# Grease, Histidines and an Arginine: Designing a Minibinder for a VanW Family Protein

How does one small protein hold a surface that is greasy on one side and polar on the other? Our target, a bacterial VanW family protein, poses that problem. Its site combines helices rich in hydrophobic side chains, an exposed strand, and a patch with histidines and an arginine. A binder must cover the grease without wasting polar groups, and answer the polar patch with suitable partners. The starting minibinder is strongly acidic, so where its charges fall matters.

The target sequence: MWDLLFGAMLSVFVAGKSQFSGVQPLASHAFSMGYRYQDPWVSEVFADNILLTLAYMRQTVRKGEPVDWSTVREPFHWSLDIEPGSVVTYHANVLPKYERIAIPLTNVYFNGSEGFRSDGYLVGDGTCQLASLLSWVARDAGLTVEAPVNHDFAAIPEVPKEQGVSIYSHPTNKARSATQNLYIQNDFSRVVRFAFHYDGETLRISASKLL

The starting binder: SDIEIVLGEAMLFNDILYVVVVDKDNNVKIFTTDEDDITDDLDDYTLTEIDSDDVDGTVTEIVLLWDEDDVLISVWTDKGLFNFTYDEDGNLSQ

The predicted pose of the binder on its target:
Amino acid sequence: MWDLLFGAMLSVFVAGKSQFSGVQPLASHAFSMGYRYQDPWVSEVFADNILLTLAYMRQTVRKGEPVDWSTVREPFHWSLDIEPGSVVTYHANVLPKYERIAIPLTNVYFNGSEGFRSDGYLVGDGTCQLASLLSWVARDAGLTVEAPVNHDFAAIPEVPKEQGVSIYSHPTNKARSATQNLYIQNDFSRVVRFAFHYDGETLRISASKLL
Amino acid sequence: SDIEIVLGEAMLFNDILYVVVVDKDNNVKIFTTDEDDITDDLDDYTLTEIDSDDVDGTVTEIVLLWDEDDVLISVWTDKGLFNFTYDEDGNLSQ
């Protein structure tokens, strides 16, 4: 089966501008970005903070650089590949058992100096919602997921309550930061790809096994 | 068999192989077959074409996604993003 799939993919490439990458879908979930809350200002803050987190993950924004919001808010697609046996983490403050093997998606603390916005309560609101969507996809994909602190104190729009993940990262509170993180391990024998797709309205995360 | 392909993506979903290609004339073509019928020859596959009137600009990238049992085809061009749904019955819609 896989040999025929690779043969079919190779037969369609002529110019070499793209390589076919056959994928087998595992899980896909999405939520809306524009109307997460009744207050349009709150919705904008959460959406902006989610998109900024994704911009740091994609490295289209780097720590210490000014945030270009016109770029951060653009539709995009982006993917990352998780090798068999690898552990991916939401941020860089990790539990001791992961210290030398973790591959962090970002090294930010979700604070104002990094460009994150406040809704009047907290700076960086929205990062838990992104992590919760990612956790939901990872669990339904059959990956090993550890999220030591659940986000069960408030509903996350369009995410089942049991999938909620609490995220916190601080340069000096390492113990709390490590427990408020998301840990995803690829126990498959194949590469797993997470694809992120934002069309200006909907953010979708999909997990696939590479063939 | 005479298609000059400049872009392509493939996905195996619900036992169907979806192969989406863009030819040199900027036409977007969707080839499908059952997993058990996969061959090296796209002439063996069912062809569905995206109407050129539904896509504006030069295609720069194709992204294949899914939602439940539908395949989502995201066509990225220099003028925008054009989304298509290929439903479980094989009907293409925008």

Everything said here about structure and binding comes from computation; none of it was measured.

At the start, the binder's strand 1 leans on the target's Phe20 and Pro25. Its strands 5 and 6 meet the target's His77, His197 and Arg204, with binder residues Trp66 and Trp76 supplying broad aromatic surfaces.

## Strands 1 and 5, and the loops beside them

Does the binder stick better with methionine in place of Glu9 on strand 1, lysine in place of Glu35 in a loop, and lysine in place of Glu61 on strand 5? No, binding is predicted to become far worse. Glu61 had hydrogen-bonded to the target's His77, Glu35 had rested against the target's Met1, and Glu9 had only grazed Phe20. With the replacements, the model no longer places the binder reliably, so no new contacts can be read. Swapping two acids for bases reverses their charge, which may be part of the trouble. The starting design remains the running best.

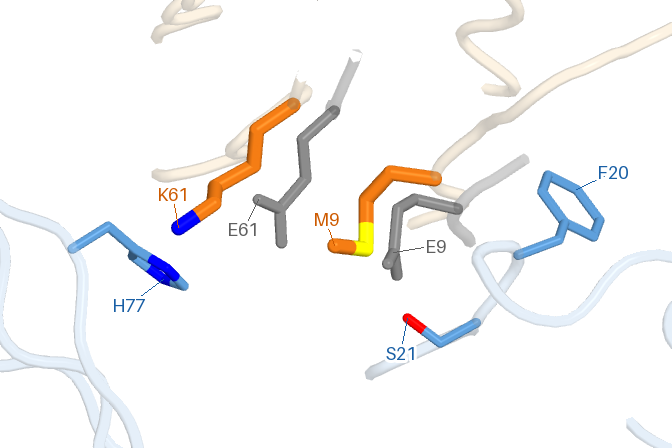
Close-up of methionine in place of Glu9 and lysine in place of Glu61, with the old side chains gray, the new ones orange, and the target's Phe20, Ser21 and His77 blue. The close-ups each come from a single predicted structure, whose polar contacts are dashed; the description keeps to bonds found in a majority of the models.

Is it a gain or a loss to put alanine in place of Val6 on strand 1, glutamate in place of Asp40 in a loop, and leucine in place of Tyr86 on strand 7? Seemingly a gain, by prediction, and all three are carried forward. Val6 had made only slight contact with the target; Ala6 now offers a backbone hydrogen bond to the target's Trp2. Asp40 had sat against Gly7 with a backbone hydrogen bond to Ser11, while Glu40 merely skims Leu10 and Ser11. Residue 86 touches nothing steadily either way. The binder also shifts, losing contacts from its Ala10, Leu17 and Ile38, so the contacts alone don't account for the gain.

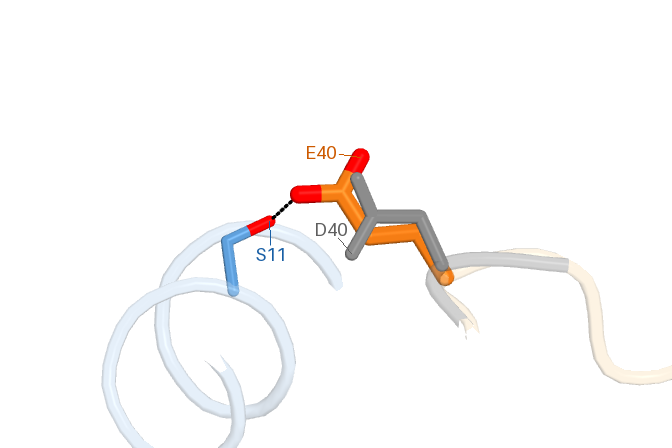
Close-up of glutamate in place of Asp40, the old binder laid onto the new pose, with the target's Ser11.

What is the expected outcome, relative to the running best, of leucine in place of Ala6 and alanine in place of Glu35? Likely comparable, by prediction, so neither is kept. Leu6 gives up the backbone hydrogen bond to the target's Trp2 and only brushes Ser18. Ala35 cannot form the salt bridge that Glu35 had made with the target's Lys17. Why these losses cost so little is not clear from the contacts.

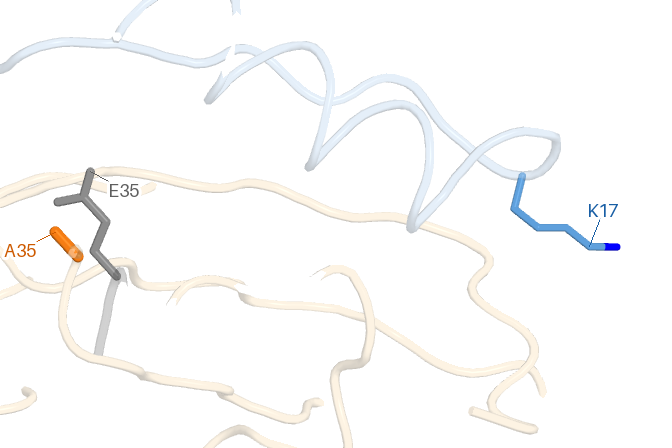
Close-up of alanine in place of Glu35, with the target's Lys17.

What is likely to happen with lysine in place of Leu7 on strand 1, and serine in place of Glu61 and glutamate in place of Asp67 on strand 5? Binding is likely enhanced, the model predicts, and this trio joins the running best. Leu7 had covered the target's Trp2; Lys7 has no steady contact. Ser61 keeps the hydrogen bond to His77, and Glu67 keeps the salt bridge to Arg204. As the pose shifts, the binder's Ala10 and Leu12 gain backbone pairing with the target's Val23, and Met11 settles against it too. Hydrogen bonds from Trp66 to Ser28 and from Asn83 to Asp199 disappear. The new strand pairing may outweigh them, though no single replacement can claim the credit.

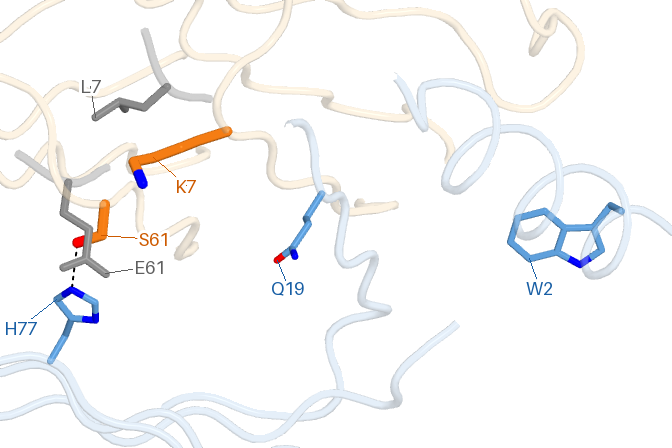
Close-up of serine in place of Glu61 and lysine in place of Leu7, with the target's Trp2, Gln19 and His77.

## The outer loops and the hydrophobic face

Does threonine in place of Glu35, with phenylalanine in place of Leu81 on strand 7, help the binder hold on? No, it is predicted to make binding worse. Glu35 had lain against the target's Trp2, and Thr35 reaches nothing steadily. Phe81 keeps Leu81's contact with Asp199 and adds Pro75. That extra contact evidently doesn't rescue the pair, and the contacts don't say why. The running best is unchanged.

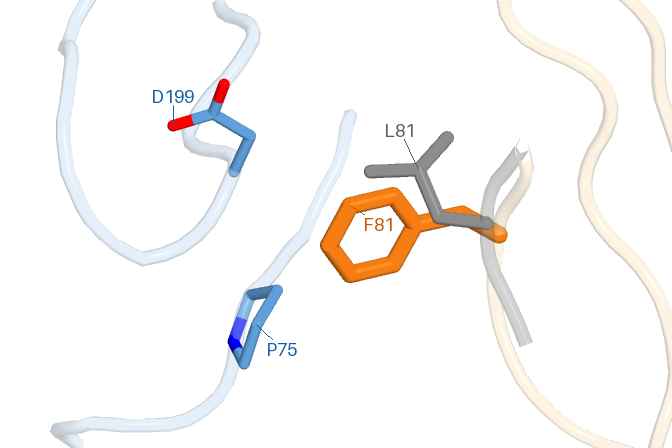
Close-up of phenylalanine in place of Leu81, with the target's Pro75 and Asp199.

Would alanine in place of Ser1 at the binder's start, histidine in place of Val21 on strand 2, and threonine in place of Asp41 in a loop be a gain or a loss? Seemingly a loss, by prediction, so all three are dropped. Residue 1 touches nothing before or after. Val21 and His21 both graze the target's Phe20, and Thr41 newly skims Phe13. Glu35 and Ile38 even gain contacts with Trp2. The contact changes thus leave the loss unexplained, although histidine is a more polar neighbor for Phe20 than valine.

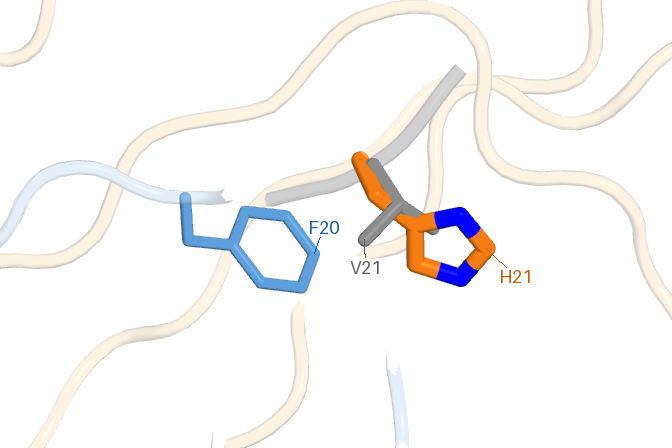
Close-up of histidine in place of Val21, with the target's Phe20.

And phenylalanine in place of Leu12 on strand 1, methionine in place of Val19 on strand 2, and lysine in place of Glu67 on strand 5? Relative to the running best, binding is likely severely impaired, according to the model, and the running best stands. Leu12 had nestled against the target's Phe6 while its backbone paired with Val23; Phe12 only grazes Val23 and Pro25. Met19 loses Val19's contact with Phe20. Lys67 sets a positive charge near Arg204, where Glu67 had formed a salt bridge. That like-charge pairing is a plausible contributor, but the trial doesn't isolate it.

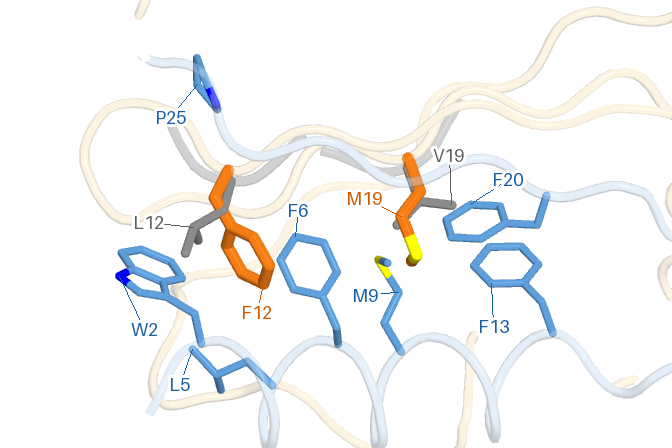
Close-up of phenylalanine in place of Leu12 and methionine in place of Val19, with the target's Trp2, Leu5, Phe6, Met9, Phe13, Phe20 and Pro25.

What are tyrosine in place of Leu42 and isoleucine in place of Tyr45, both in loops, likely to do? They likely diminish binding, by prediction, and are not adopted. Neither original side chain had a steady contact. Tyr42 now lightly meets the target's Gly7 and Leu10, and Ile45 presses against Phe6, while the pose shifts. More contact accompanies a poorer prediction here, and the contacts don't reveal the cost.

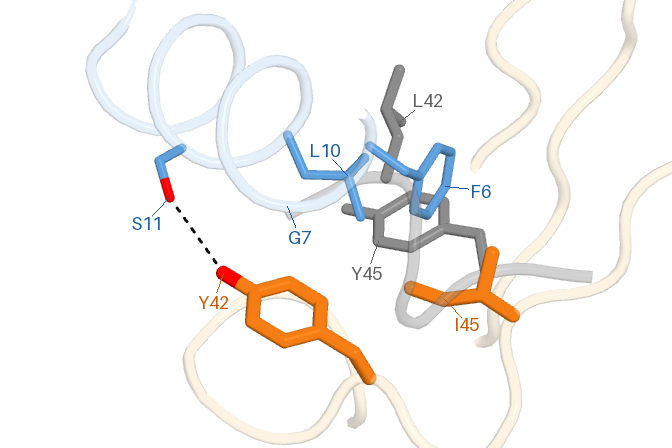
Close-up of tyrosine in place of Leu42 and isoleucine in place of Tyr45, the old binder laid onto the new pose, with the target's Phe6, Gly7, Leu10 and Ser11.

## Strand 7, strand 1 and the tryptophans

Does methionine in place of Phe13 on strand 1, with glutamate in place of Asn83 on strand 7, strengthen the hold? Yes, binding is predicted to improve, and both enter the running best. Met13 keeps Phe13's contact with the target's Pro25. Glu83 sits more closely against Asp199 than Asn83 did, even though the two are both acidic. Like charges would ordinarily disfavor that, so the contacts don't explain the improvement.

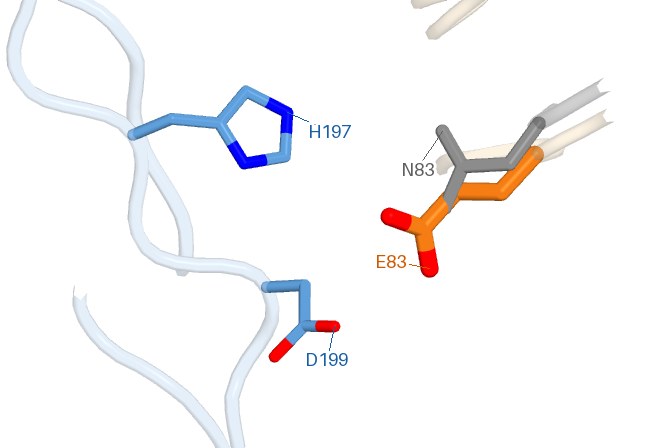
Close-up of glutamate in place of Asn83, with the target's His197 and Asp199.

Is methionine in place of Gly8 on strand 1, joined by isoleucine in place of Leu42, a gain or a loss? Seemingly neither; the prediction is a wash, and the running best stays. Gly8 had only skimmed the target's Phe20, whereas Met8 covers Phe6, Met9 and Phe20. Residue 42 trades Phe13 for Phe6. Added greasy contact brings no clear predicted benefit, for reasons the contacts leave open.

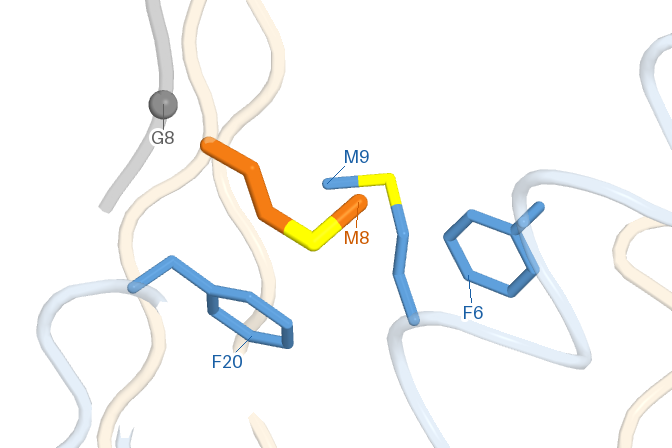
Close-up of methionine in place of Gly8, with the target's Phe6, Met9 and Phe20.

What should we expect from tyrosine in place of Trp66 on strand 5, lysine in place of Leu72 on strand 6, and tyrosine in place of Trp76, also on strand 6? Binding is likely far weaker than the running best, by prediction, so none is retained. Trp66 had covered the target's Pro25, Ala27, Ser28 and Ser206; Trp76 had covered Pro75, Phe76, His77 and His197. Leu72 had only skimmed Arg204. The variant has no trustworthy placement. Tyrosine's smaller ring system may cover too little here, though the three changes came together.

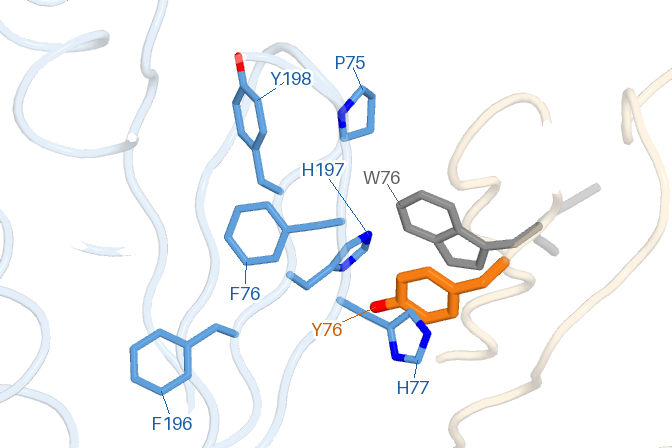
Close-up of tyrosine in place of Trp76, with the target's Pro75, Phe76, His77, Phe196, His197 and Tyr198.

What is leucine in place of Ala10 on strand 1, with valine in place of Leu65 on strand 5, likely to do? It likely diminishes binding greatly, the model says, and the running best holds. Leu10 reaches the target's Met9, Phe20 and Gly22, but the backbone pairing with Val23 that Ala10 had is gone. Val65 keeps Arg204 but loses His197. Leucine's extra bulk may disturb the strand pairing.

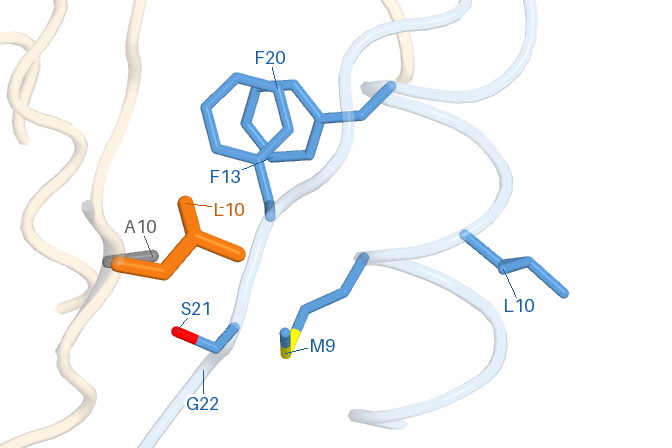
Close-up of leucine in place of Ala10, with the target's Met9, Leu10, Phe13, Phe20, Ser21 and Gly22.

Would the binder grip better with phenylalanine in place of Trp76 and serine in place of Glu83? No, binding is predicted to become far worse, so both are set aside. Phe76 still meets the target's Pro75, Phe76, His77 and His197, while Ser83 loses Asp199. The pose shifts, and Ser61 gains contact with His77. Touching the same neighbors may not be enough if a smaller ring covers less of them.

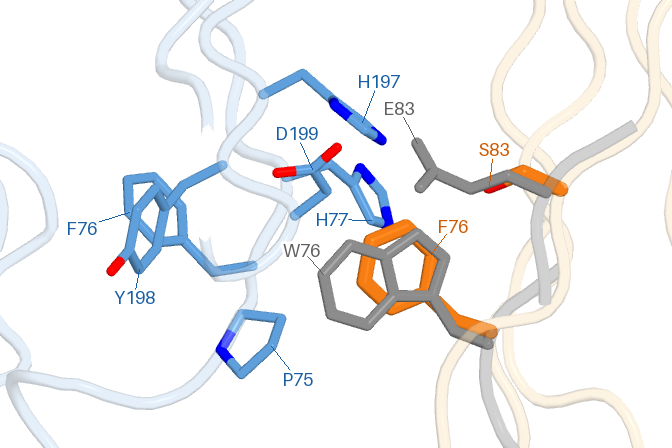
Close-up of phenylalanine in place of Trp76 and serine in place of Glu83, with the target's Pro75, Phe76, His77, His197, Tyr198 and Asp199.

Suppose glutamate replaces Ser61, phenylalanine replaces Trp76, and threonine replaces Glu83: gain or loss? Seemingly a loss, by prediction, and the running best is kept. Glu61 touches the target's His77 but lacks Ser61's hydrogen bond. Phe76 again meets the same four neighbors as tryptophan, and Thr83 has no steady contact. The smaller aromatic surface is again a possible cause, but not an isolated one.

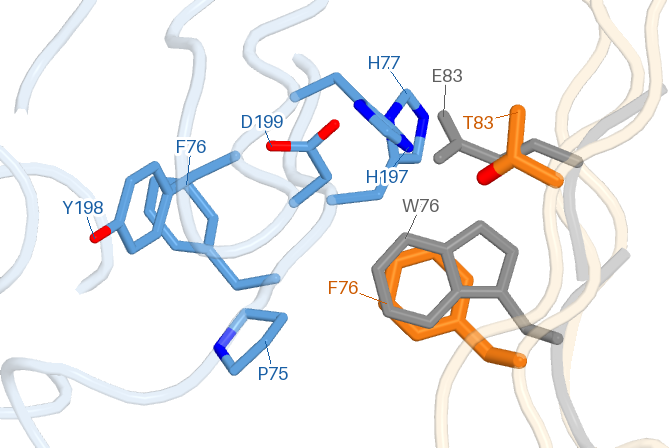
Close-up of phenylalanine in place of Trp76 and threonine in place of Glu83, with the target's Pro75, Phe76, His77, His197, Tyr198 and Asp199.

## Back to the loops, strand 2 and the polar patch

How do leucine in place of Thr39, phenylalanine in place of Leu42, and threonine in place of Glu83 compare with the running best? Binding is likely impaired, by prediction, and the running best remains. Thr39 had skimmed the target's Phe13; Leu39 skims Met9 instead. Phe42 keeps Phe13 and adds Phe20, while Thr83 loses Asp199. The pose shifts, and the added aromatic contact doesn't explain the decline.

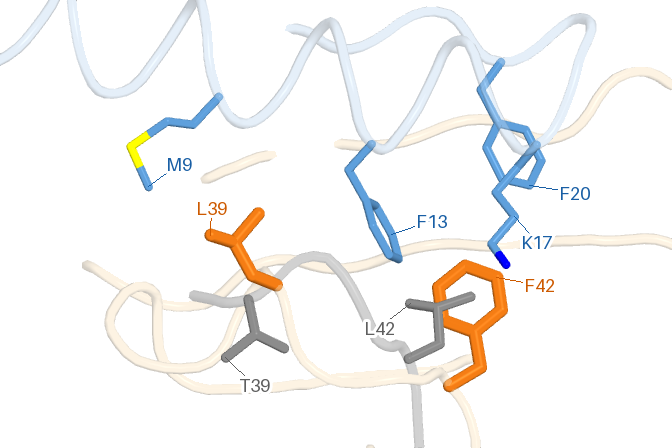
Close-up of phenylalanine in place of Leu42 and leucine in place of Thr39, with the target's Met9, Phe13, Lys17 and Phe20.

What is likely to follow from aspartate in place of Ile5 near the binder's start, leucine in place of Thr39, and lysine in place of Trp66? Binding is likely to drop sharply, the model predicts, so the running best stays put. Ile5 had no steady contact and Thr39 only a slight one, but Trp66 had covered the target's Pro25, Ala27, Ser28 and Ser206. The variant can't be placed with assurance. A charged, non-aromatic lysine is probably a poor substitute on that surface.

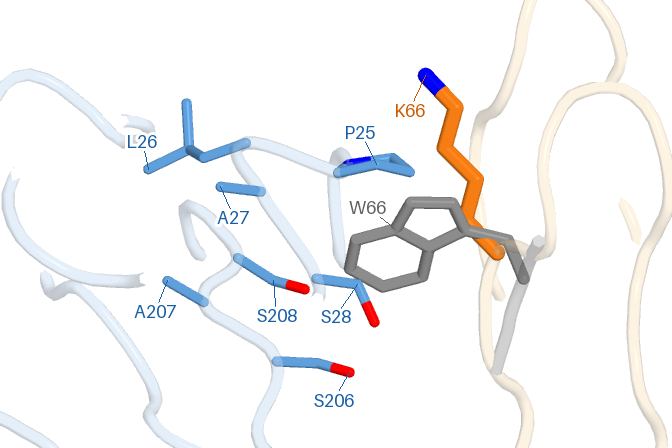
Close-up of lysine in place of Trp66, the variant laid onto the earlier design's pose, with the target's Pro25, Leu26, Ala27, Ser28, Ser206, Ala207 and Ser208.

Does tryptophan in place of Val19 on strand 2, with asparagine in place of Leu65 on strand 5 and in place of Ser74 on strand 6, make a better binder? No, binding is predicted to be far worse, and nothing is carried forward. Trp19 hydrogen-bonds to the backbone of the target's Val23 and covers Gln24 and Pro25. Yet Asn65 loses His197 and Arg204, and Asn74 loses Ser74's hydrogen bond to His197. The binder adopts a different pose, and weakened contact with the polar patch may contribute.

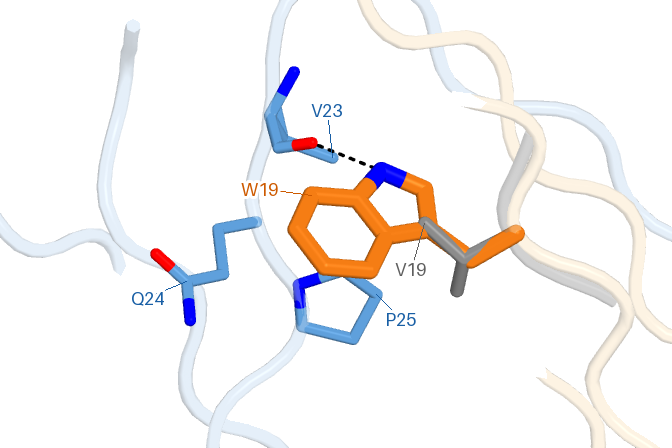
Close-up of tryptophan in place of Val19, the old binder laid onto the new pose, with the target's Val23, Gln24 and Pro25.

The overall best is therefore the design that took methionine at 13 and glutamate at 83, on top of the changes at 6, 40, 86, 7, 61 and 67. It is predicted to bind far better than the start.

The final binder: SDIEIAKGEAMLMNDILYVVVVDKDNNVKIFTTDEDDITEDLDDYTLTEIDSDDVDGTVTSIVLLWEEDDVLISVWTDKGLFEFTLDEDGNLSQ

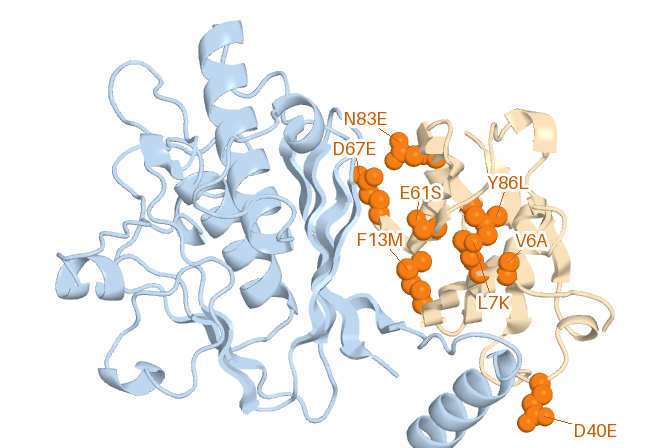
The whole final complex, with the target pale blue, the binder pale orange, and the side chains that differ from the start shown as orange spheres.

## What this target wants from a binder

The predictions favor a strand 1 that pairs with the target's Val23 through the backbone of residues 10 and 12. Small alanine at 10 and leucine at 12 suit that arrangement; larger replacements at either fare much worse, though always in company. Methionine at 11 and 13 covers Pro25.

Broad aromatic surfaces seem to be needed at 66 and 76. Every trial that replaces either tryptophan is predicted to do worse, again always alongside other changes.

Around the histidines and Arg204, the predictions favor leucine at 65, serine at 61 and 74, and an acid at 67. Lysine at 61 or 67 appears only in trials with large predicted losses, so positive charge there is best avoided. Glutamate at 83 is favored too, but its closeness to the target's Asp199 leaves the reason open.

Finally, extra contact is no guarantee. Larger side chains at 8, 19, 42 and 81 gain neighbors without any predicted improvement. The predictions favor protecting the strand pairing, the tryptophans and the polar partners before adding more grease.